# Nanobody design against ribonuclease VapC22

Target, ribonuclease VapC22: MQNINNGLVLDTHVLLWSLLQPEELSEQIKHKINLAQENSQLFLSSISLWEIAILNFKKRINIYKPIKDFLNSITNINGLSIKDISPEIAAESISLMDDFHGAPADRIIVATVKCLGATLLTRDQKILNWAKLGHIKSISI

Starting nanobody, numbered sequentially along the chain: QLQLVESGGGLVQAGGSMRLSCAASRNSGLILMGWHRQAPGKQRELVAKIVVEVTIYADSVKGRFTISRDNTKNTVYLQMNSLKVEDTAVYYCAAGRGLLSFSYWGQGTQVTVSS

The predicted pose of the binder on its target:
């Protein structure tokens, strides 16, 4: 079992699956998310809030309320901390080694994981493969 | 100690409507509330839930059932319309402080739909 003592960062889709399609998550992953939340060690990059807004604007997800109210509700989840883009995180996002090929938001999320020393939950195989080179801890969902 | 108390069950004819209520004895950071049901001889199944104001429904009830929540009364509701005999079950209110895990369960209320 990977060491998650410094917490779990959810990528944007993992958060959305937790809310909208929890059947996409195994019971083992659900348990890890619940445990991290109970210990106040569950994290989301603030860039994920923007990604959710974009997905809603593009009709890739259906939020049946004003998007600002939905995003505020996410930020108020007990046990979930929103990590802003600090100067350290911003700088780290452009210094990723070994041909990181993620979208801009993925760079911010990965940099957040790295600066926190946390573990990333993701299904993105390119990120998982890059992480295995020793750059960050990650768990495939 | 948090308690969940269901009410509103009973006997109804097919095609009819019924509203279930579930009151939580206190608001203790419950971000997940929902309803499960267990028909005779079957496994308990999720019917509907609210998590962070997002509603999710089992396929068998979509378009017929509506879950809602009144945070000022610490109460969750299940409005059941167009009831079918196969909706007959004990309905359980459930809640949790996490996104994905129900930690508190009510005693259940019987819903019986007659043809």
């Amino acid at each position: 079992m990977q060491n998650i003592n410094n917490g779990l960062v959810l990528d944007t889709h993992v958060l959305l699956w937790s809310l909208l399609q929890p059947e996409e998550l195994s019971e083992q992953i659900k348990h890890k998310i619940n445990l991290a939340q109970e210990n106040s060690q569950l994290f989301l990059s603030s860039i994920s809030l923007w990604e959710i807004a974009i997905l809603n604007f593009k009709k890739r997800i259906n939020i049946y309320k004003p998007i600002k109210d939905f995003l505020n509700s996410i930020t108020n989840i007990n046990g979930l901390s929103i990590k802003d883009i600090s100067p350290e995180i911003a700088a780290e996002s452009i210094s990723l080694m070994d041909d990181f090929h993620g979208a801009p938001a993925d760079r911010i999320i990965v940099a957040t994981v790295k600066c926190l020393g946390a573990t990333l939950l993701t299904r993105d195989q390119k990120i998982l493969n890059w992480a295995k080179l020793g750059h960050i801890k990650s768990i495939s969902i | 100690q948090l308690q969940l108390v269901e009410s509103g069950g009973g006997l109804v004819q097919a095609g009819g409507s019924m509203r279930l209520s579930c009151a939580a004895s206190r608001n203790s950071g419950l971000i997940l509330m929902g309803w499960h049901r267990q028909a005779p001889g079957k496994q308990r199944e999720l019917v509907a839930k609210i998590v962070v104001e997002v509603t999710i429904y089992a396929d068998s009830v979509k378009g017929r059932f509506t879950i809602s929540r009144d945070n000022t009364k610490n109460t969750v509701y299940l409005q059941m319309n167009s009831l079918k005999v196969e909706d007959t079950a004990v309905y359980y209110c459930a809640a949790g402080r996490g996104l994905l895990s129900f930690s508190y369960w009510g005693q259940g209320t019987q819903v019986t739909v007659s043809s």

All structures here are computer models, and every effect on binding is predicted from them rather than measured.

## Val51→Thr/Arg97→Gly

In the presence of Val51→Thr/Arg97→Gly, predicted binding to the target is diminished. In the starting binder, Val51 of CDR2 rests against the target's Leu19, while Arg97 of CDR3 only grazes its Gln37. The mutant cannot be placed reliably on the target, so contacts cannot say which substitution is responsible. The starting design remains the incumbent.

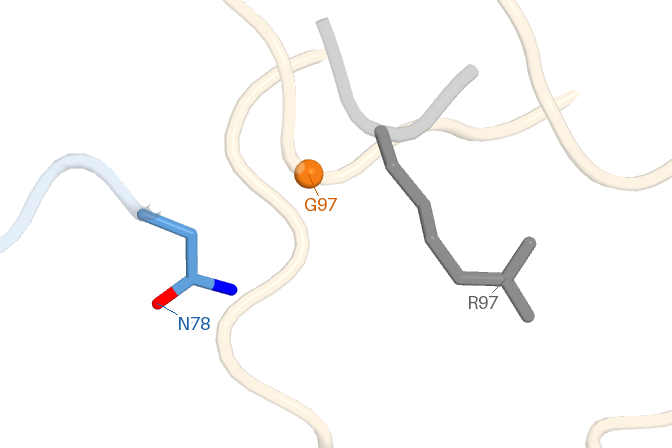
Arg97→Gly near target Asn78, with the old side chain in gray, the new in orange and target residues in blue. Only one of the repeated predictions is pictured each time, with dashes for its possible hydrogen bonds; a bond that most other predictions lack is treated as absent in the text.

## Leu99→Phe

When Leu99→Phe is applied, binding is expected to stay about the same. Leu99 of CDR3 touches the target's Ile77 and hydrogen-bonds through its backbone to Gln37. Phenylalanine keeps both contacts and also reaches target Ser18, Leu19, Ile33 and Leu42, while binder Ser101 gains a hydrogen bond to target Asn34. Why these additions bring no benefit is unclear. The incumbent stays.

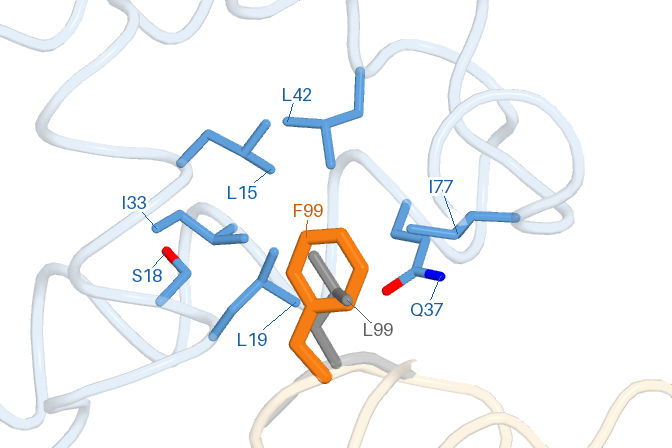
Leu99→Phe among target Leu15, Ser18, Leu19, Ile33, Gln37, Leu42 and Ile77.

## Glu53→Asp

The binder bearing Glu53→Asp is predicted to stick about as well as the incumbent. Glu53 of CDR2 forms a salt bridge with the target's Lys65 and a hydrogen bond to its Ser73. The shorter aspartate keeps only the salt bridge, which suggests that the bond to Ser73 is dispensable. Glu53 is retained.

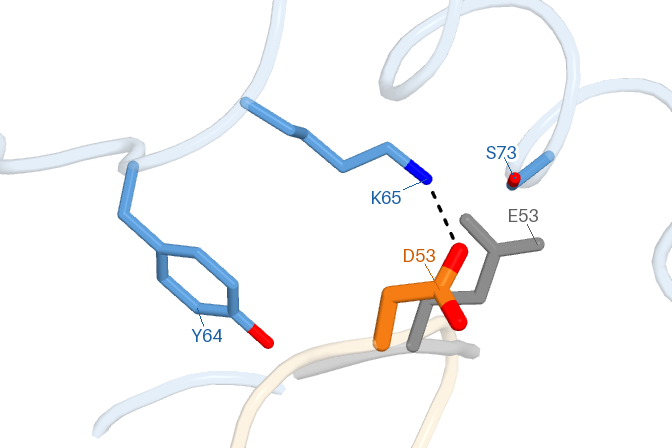
Glu53→Asp beside target Tyr64, Lys65 and Ser73.

## Leu100→Phe

With Leu100→Phe, modelled binding appears enhanced. Leu100 of CDR3 lies against the target's helical residues Ser18, Lys30 and Ile33. Phenylalanine keeps these and extends to Pro22 and Leu25, although binder Leu99 loses touch with target Ile77. The flat ring probably fills this largely nonpolar site more completely. This mutant becomes the incumbent.

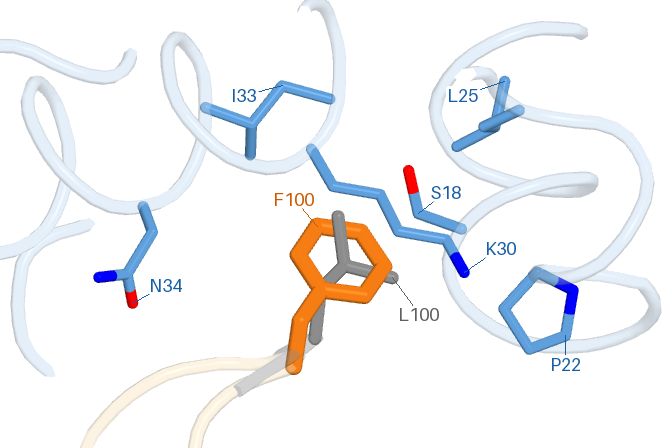
Leu100→Phe among target Ser18, Pro22, Leu25, Lys30, Ile33 and Asn34.

## Phe100→Trp

When Phe100→Trp is applied, binding is predicted to weaken. Tryptophan meets the same target residues as phenylalanine, so the contacts alone do not explain the loss. Its bulkier ring system may fit the site less comfortably. Phe100 stays.

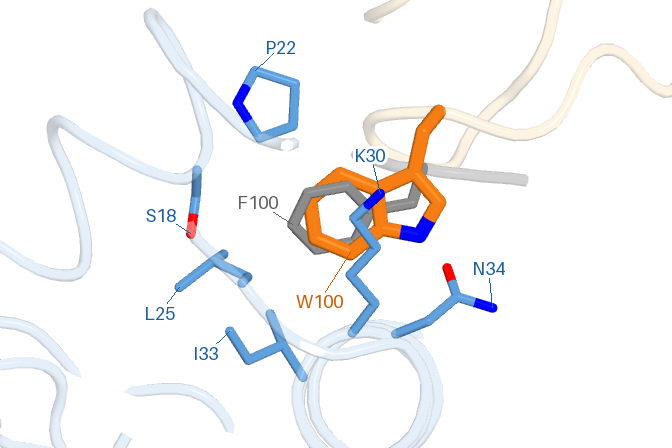
Phe100→Trp with target Ser18, Pro22, Leu25, Lys30, Ile33 and Asn34.

## Gly98→Ala/Phe100→Asp

The binder bearing Gly98→Ala/Phe100→Asp is computed to stick far worse than the incumbent. Gly98 only brushes the target's Asn34 and Gln37, whereas Phe100 is well seated among Pro22, Leu25 and Ile33. No dependable bound structure emerges. Replacing the ring with a charge is a plausible cause, but this pair does not separate the two effects. Neither substitution is kept.

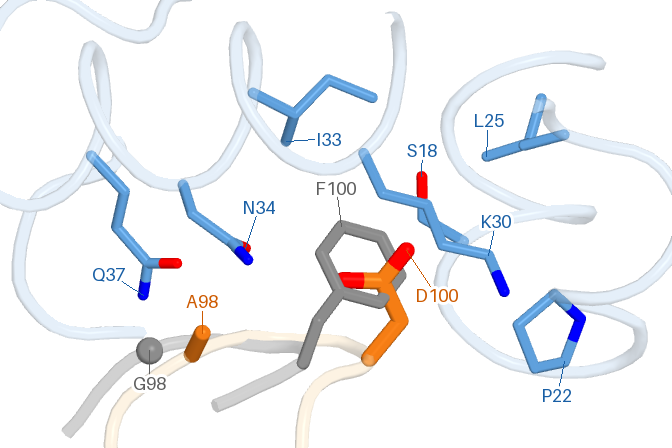
Gly98→Ala/Phe100→Asp near target Pro22, Leu25, Lys30, Ile33, Asn34 and Gln37.

## Gly29→Arg/Leu99→Asp

In the presence of Gly29→Arg/Leu99→Asp, predicted binding is greatly diminished. Gly29 of CDR1 skims the target's Asn78, and the Leu99 backbone bonds to its Gln37. The mutant's placement is uncertain. Arginine might crowd the edge of the site, or aspartate might sit poorly near nonpolar target residues. The incumbent is unchanged.

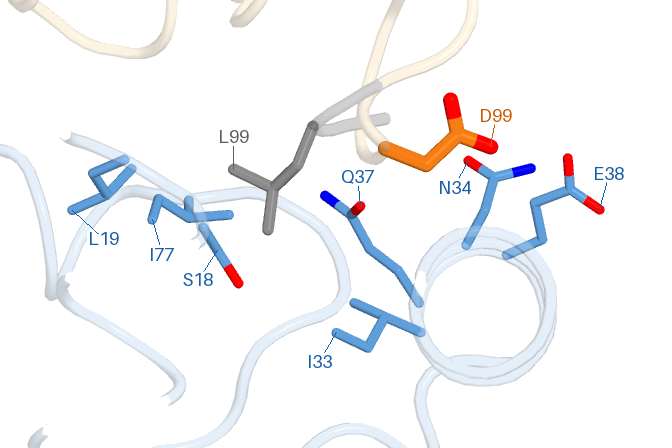
Leu99→Asp, laid onto the earlier design's pose, near target Leu19, Ile33, Gln37, Glu38 and Ile77.

## Val51→Ile/Ile56→Leu

When Val51→Ile/Ile56→Leu is applied, predicted binding persists essentially unchanged. Val51 makes only glancing contact with target Leu19 in the incumbent, and isoleucine is similarly marginal against Ser18 and Leu19. At CDR2 position 56, leucine leans on target Pro22 just as isoleucine does. These conservative substitutions add no new chemistry and are not carried forward.

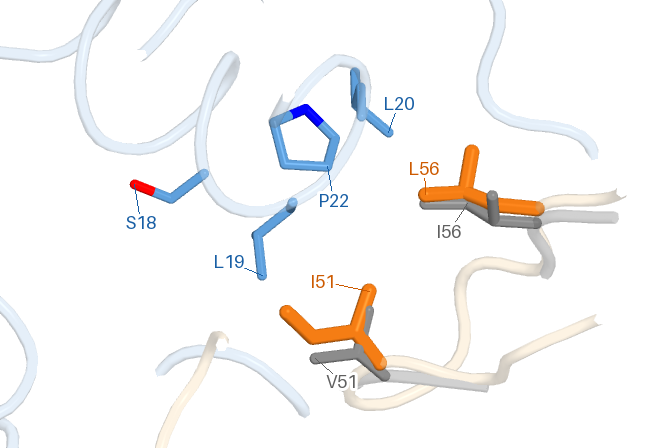
Val51→Ile/Ile56→Leu beside target Ser18, Leu19, Leu20 and Pro22.

## Phe100→Pro

The binder bearing Phe100→Pro is expected to hold the target far less well than the incumbent. No trustworthy complex is obtained. Proline probably cannot span the target surface that phenylalanine covers, from Ser18 across to Ile33, and its constrained backbone may also distort CDR3. Phe100 is retained.

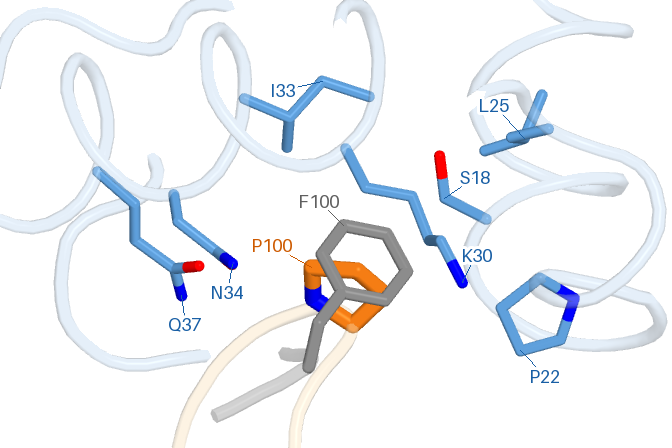
Phe100→Pro among target Ser18, Pro22, Leu25, Lys30, Ile33, Asn34 and Gln37.

## Ile56→His

In the presence of Ile56→His, computed binding is enhanced. Isoleucine rests only on the target's Pro22. Histidine keeps that contact, adds Leu20 and hydrogen-bonds to the backbone of Leu19, while binder Val52 picks up target Ile74. The imidazole seems to suit a spot where a backbone polar group lies among nonpolar side chains. His56 joins the incumbent.

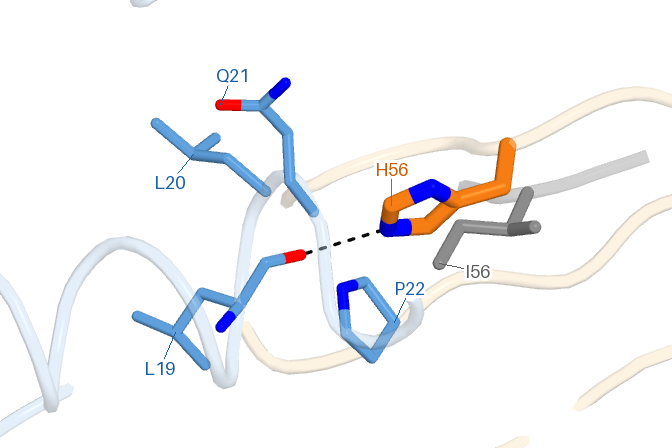
Ile56→His beside target Leu19, Leu20, Gln21 and Pro22.

## Arg97→Ser/Phe100→Asp

When Arg97→Ser/Phe100→Asp is applied, binding is predicted to weaken sharply. In the incumbent, Arg97 bonds to target Gln37 through its backbone, which serine could in principle also do. The mutant has no reliable pose to inspect. Suspicion falls on Asp100, shared with an earlier large loss, though neither pair isolates it. The incumbent stands.

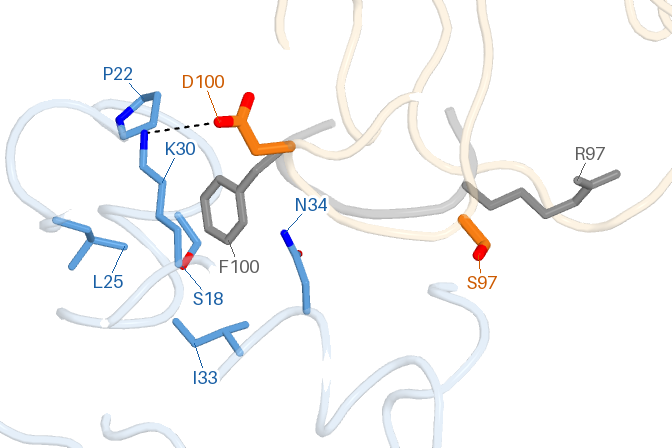
Arg97→Ser/Phe100→Asp with target Ser18, Pro22, Leu25, Lys30, Ile33 and Asn34.

## Val51→Leu/Gly98→Gln

The binder bearing Val51→Leu/Gly98→Gln is predicted to stick better than the incumbent. Leu51 meets target Leu19 as valine does. Where Gly98 hardly reaches target Gln37, glutamine lies along Asn34 and Gln37 and hydrogen-bonds to the Asn34 backbone. Binder Phe100 gains a backbone bond to target Asn34, and binder Val52 loses target Ile74. The new contacts point to position 98, but Leu51 may contribute. Both are carried forward.

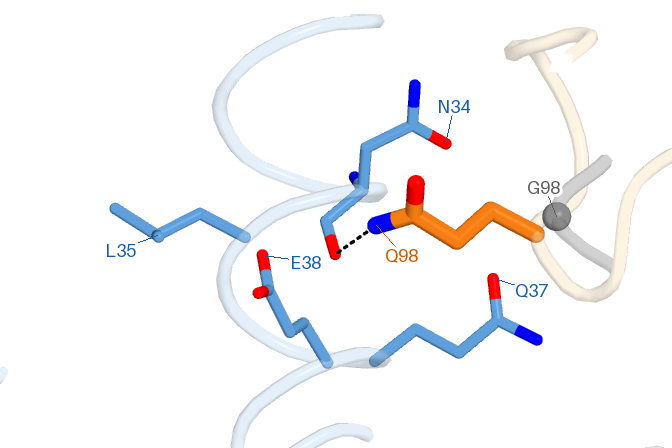
Gly98→Gln beside target Asn34, Leu35, Gln37 and Glu38.

## His56→Glu/Gln98→Leu

With His56→Glu/Gln98→Leu, modelled binding appears diminished. Glu56 loses histidine's hold on target Leu19 and Leu20 and only grazes Pro22, and binder Val52 also loses Leu19. Leu98 gives up glutamine's hydrogen bond but covers target Asn34, Gln37 and Glu38. The thinner CDR2 contact is the likelier cause, although the substitutions are not separated. The mutant is set aside.

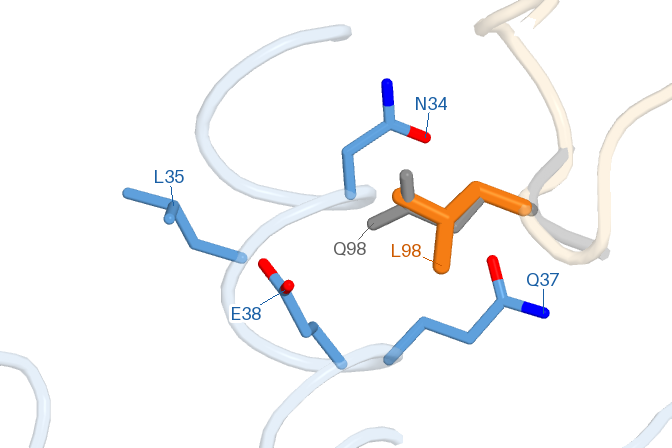
Gln98→Leu beside target Asn34, Leu35, Gln37 and Glu38.

## Arg97→Glu/Gln98→Leu

When Arg97→Glu/Gln98→Leu is applied, binding is expected to strengthen. Glu97 keeps the backbone bond to target Gln37 despite the reversed charge. Leu98 again trades a hydrogen bond for contact along the target's helix at Asn34, Gln37 and Glu38, presumably against the carbon portions of these polar side chains. The gain cannot be assigned to either substitution alone, and both enter the incumbent.

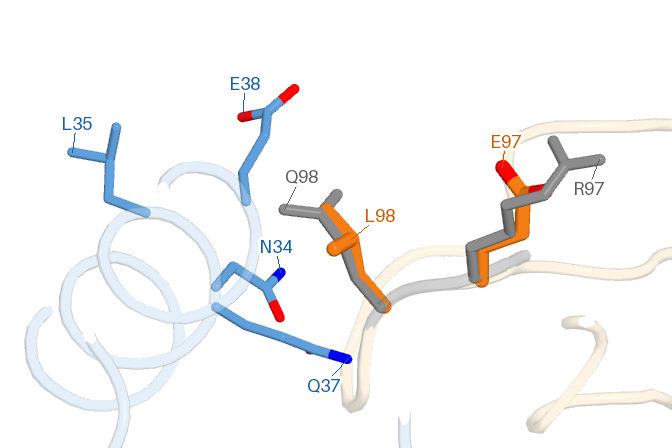
Arg97→Glu/Gln98→Leu with target Asn34, Leu35, Gln37 and Glu38.

## His56→Asn/Leu99→Phe

The binder bearing His56→Asn/Leu99→Phe is computed to stick worse than the incumbent. Asn56 loses the bond to the target's Leu19 backbone and only brushes Leu19, Leu20 and Pro22. Phe99 keeps its backbone bond and spreads over target Leu15, Ser18, Leu19, Ile33, Gln37 and Ile77. Since Leu99→Phe alone is neutral in the starting design, the loss of histidine is the more probable cause. Neither is adopted.

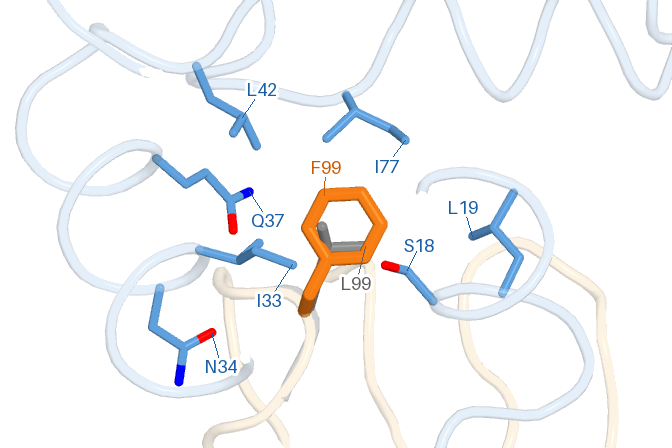
Leu99→Phe among target Ser18, Leu19, Ile33, Asn34, Gln37, Leu42 and Ile77.

## Leu98→Ser

In the presence of Leu98→Ser, predicted binding is diminished. Serine loses target Glu38 and scarcely reaches Asn34 and Gln37, and a new hydrogen bond from binder Ser101 to target Asn34 does not compensate. This single substitution suggests that position 98 needs enough bulk to lie along the helix. Leu98 stays.

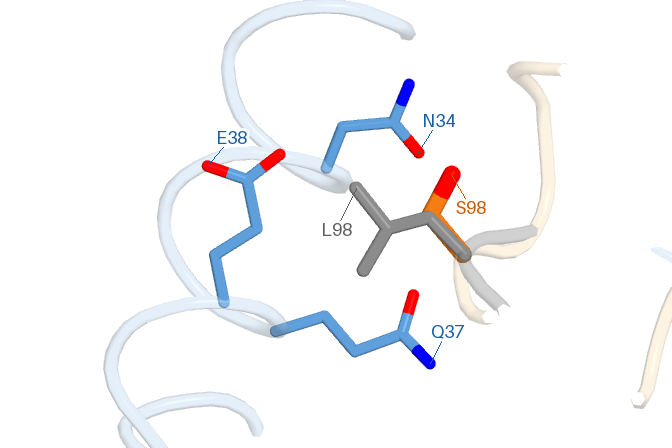
Leu98→Ser beside target Asn34, Gln37 and Glu38.

## Glu53→Gln/Phe100→Trp

When Glu53→Gln/Phe100→Trp is applied, the modelled interaction weakens. Gln53 replaces the salt bridge to target Lys65 with hydrogen bonds and touches Ser73 without bonding to it. Trp100 keeps phenylalanine's neighbors and bonds to the target's Ser18 backbone, but loses the backbone bond to Asn34. Binder Leu99 and Ser101 now bond to that asparagine, while Glu97 releases target Gln37. Tryptophan is already unfavorable alone, so the cost of removing the charge remains unknown. The incumbent is kept.

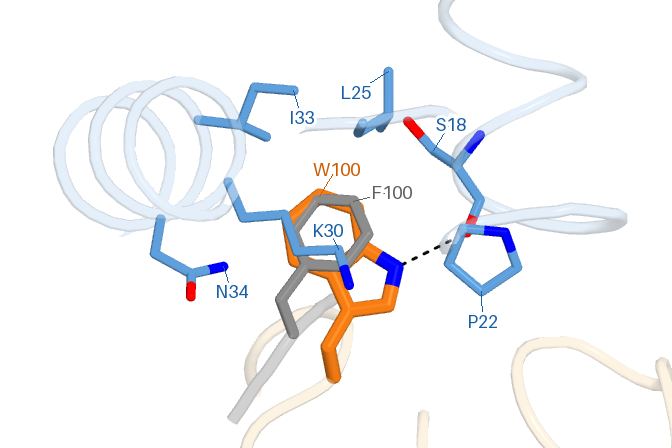
Phe100→Trp among target Ser18, Pro22, Leu25, Lys30, Ile33 and Asn34.

## Phe100→Asp

The binder bearing Phe100→Asp is predicted to stick far worse than the incumbent. Aspartate touches target Pro22 and forms a salt bridge with Lys30, but loses Ser18, Leu25, Ile33 and Asn34. The charge pair apparently cannot replace the ring's broad nonpolar contact. Here the substitution is isolated, which supports its role in the earlier paired losses. Phe100 stays.

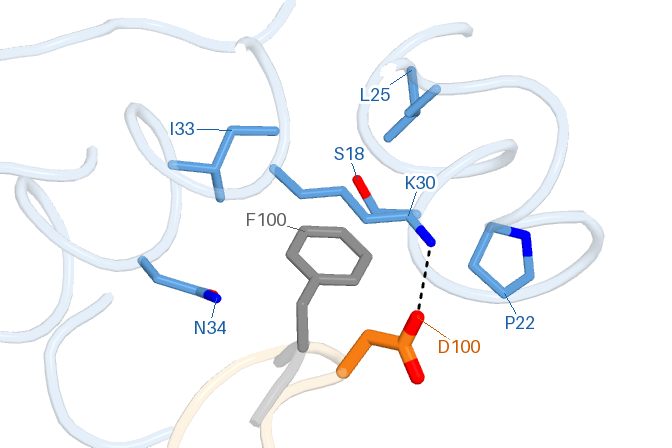
Phe100→Asp among target Ser18, Pro22, Leu25, Lys30, Ile33 and Asn34.

## Val51→Leu/Ile56→His/Arg97→Glu/Gly98→Leu/Leu100→Phe

The best design overall carries these substitutions. It is predicted to bind far better than the starting nanobody, and its interface is modelled with confidence.

Final sequence: QLQLVESGGGLVQAGGSMRLSCAASRNSGLILMGWHRQAPGKQRELVAKILVEVTHYADSVKGRFTISRDNTKNTVYLQMNSLKVEDTAVYYCAAGELLFSFSYWGQGTQVTVSS

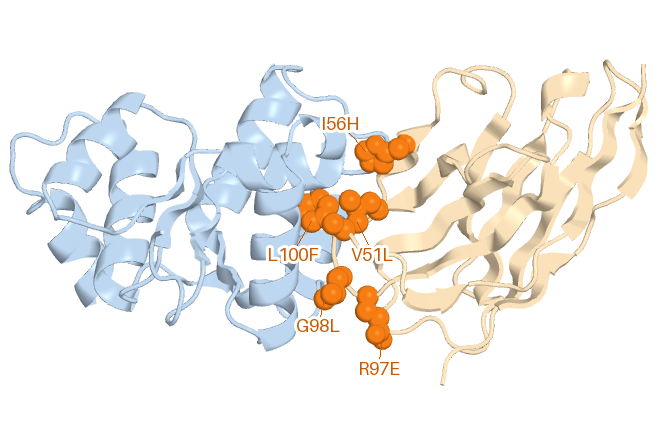
The final complex, with the target in pale blue, the binder in pale orange and side chains that differ from the start as orange spheres.

The predictions favor a binder that covers this mostly helical site with CDR2 and CDR3, with CDR1 contributing Ile31 against target Ile77. In CDR3, they favor phenylalanine at position 100 and a substantial side chain such as leucine at 98, lying along target Asn34, Gln37 and Glu38. Positions 97 and 99 hold target Gln37 through their backbones. Leucine and phenylalanine serve about equally at 99, while the separate value of Glu97 is untested.

In CDR2, they favor histidine at 56, which combines ring contact with a hydrogen bond to the target's Leu19 backbone. Either acidic residue at 53 pairs with target Lys65. The nonpolar Leu51, Val52 and Val54 together cover target Leu19, Leu20, Phe70 and Ile77, although no alternatives to Val52 or Val54 have been examined.

The predictions argue most strongly against aspartate or proline at 100, and also against tryptophan there and serine at 98. Glutamate or asparagine at 56, Gly29→Arg/Leu99→Asp and Val51→Thr/Arg97→Gly look unfavorable too, but only on evidence from paired substitutions. Against this target, a side chain that fits its nonpolar site appears to count for more than extra bulk or a new salt bridge.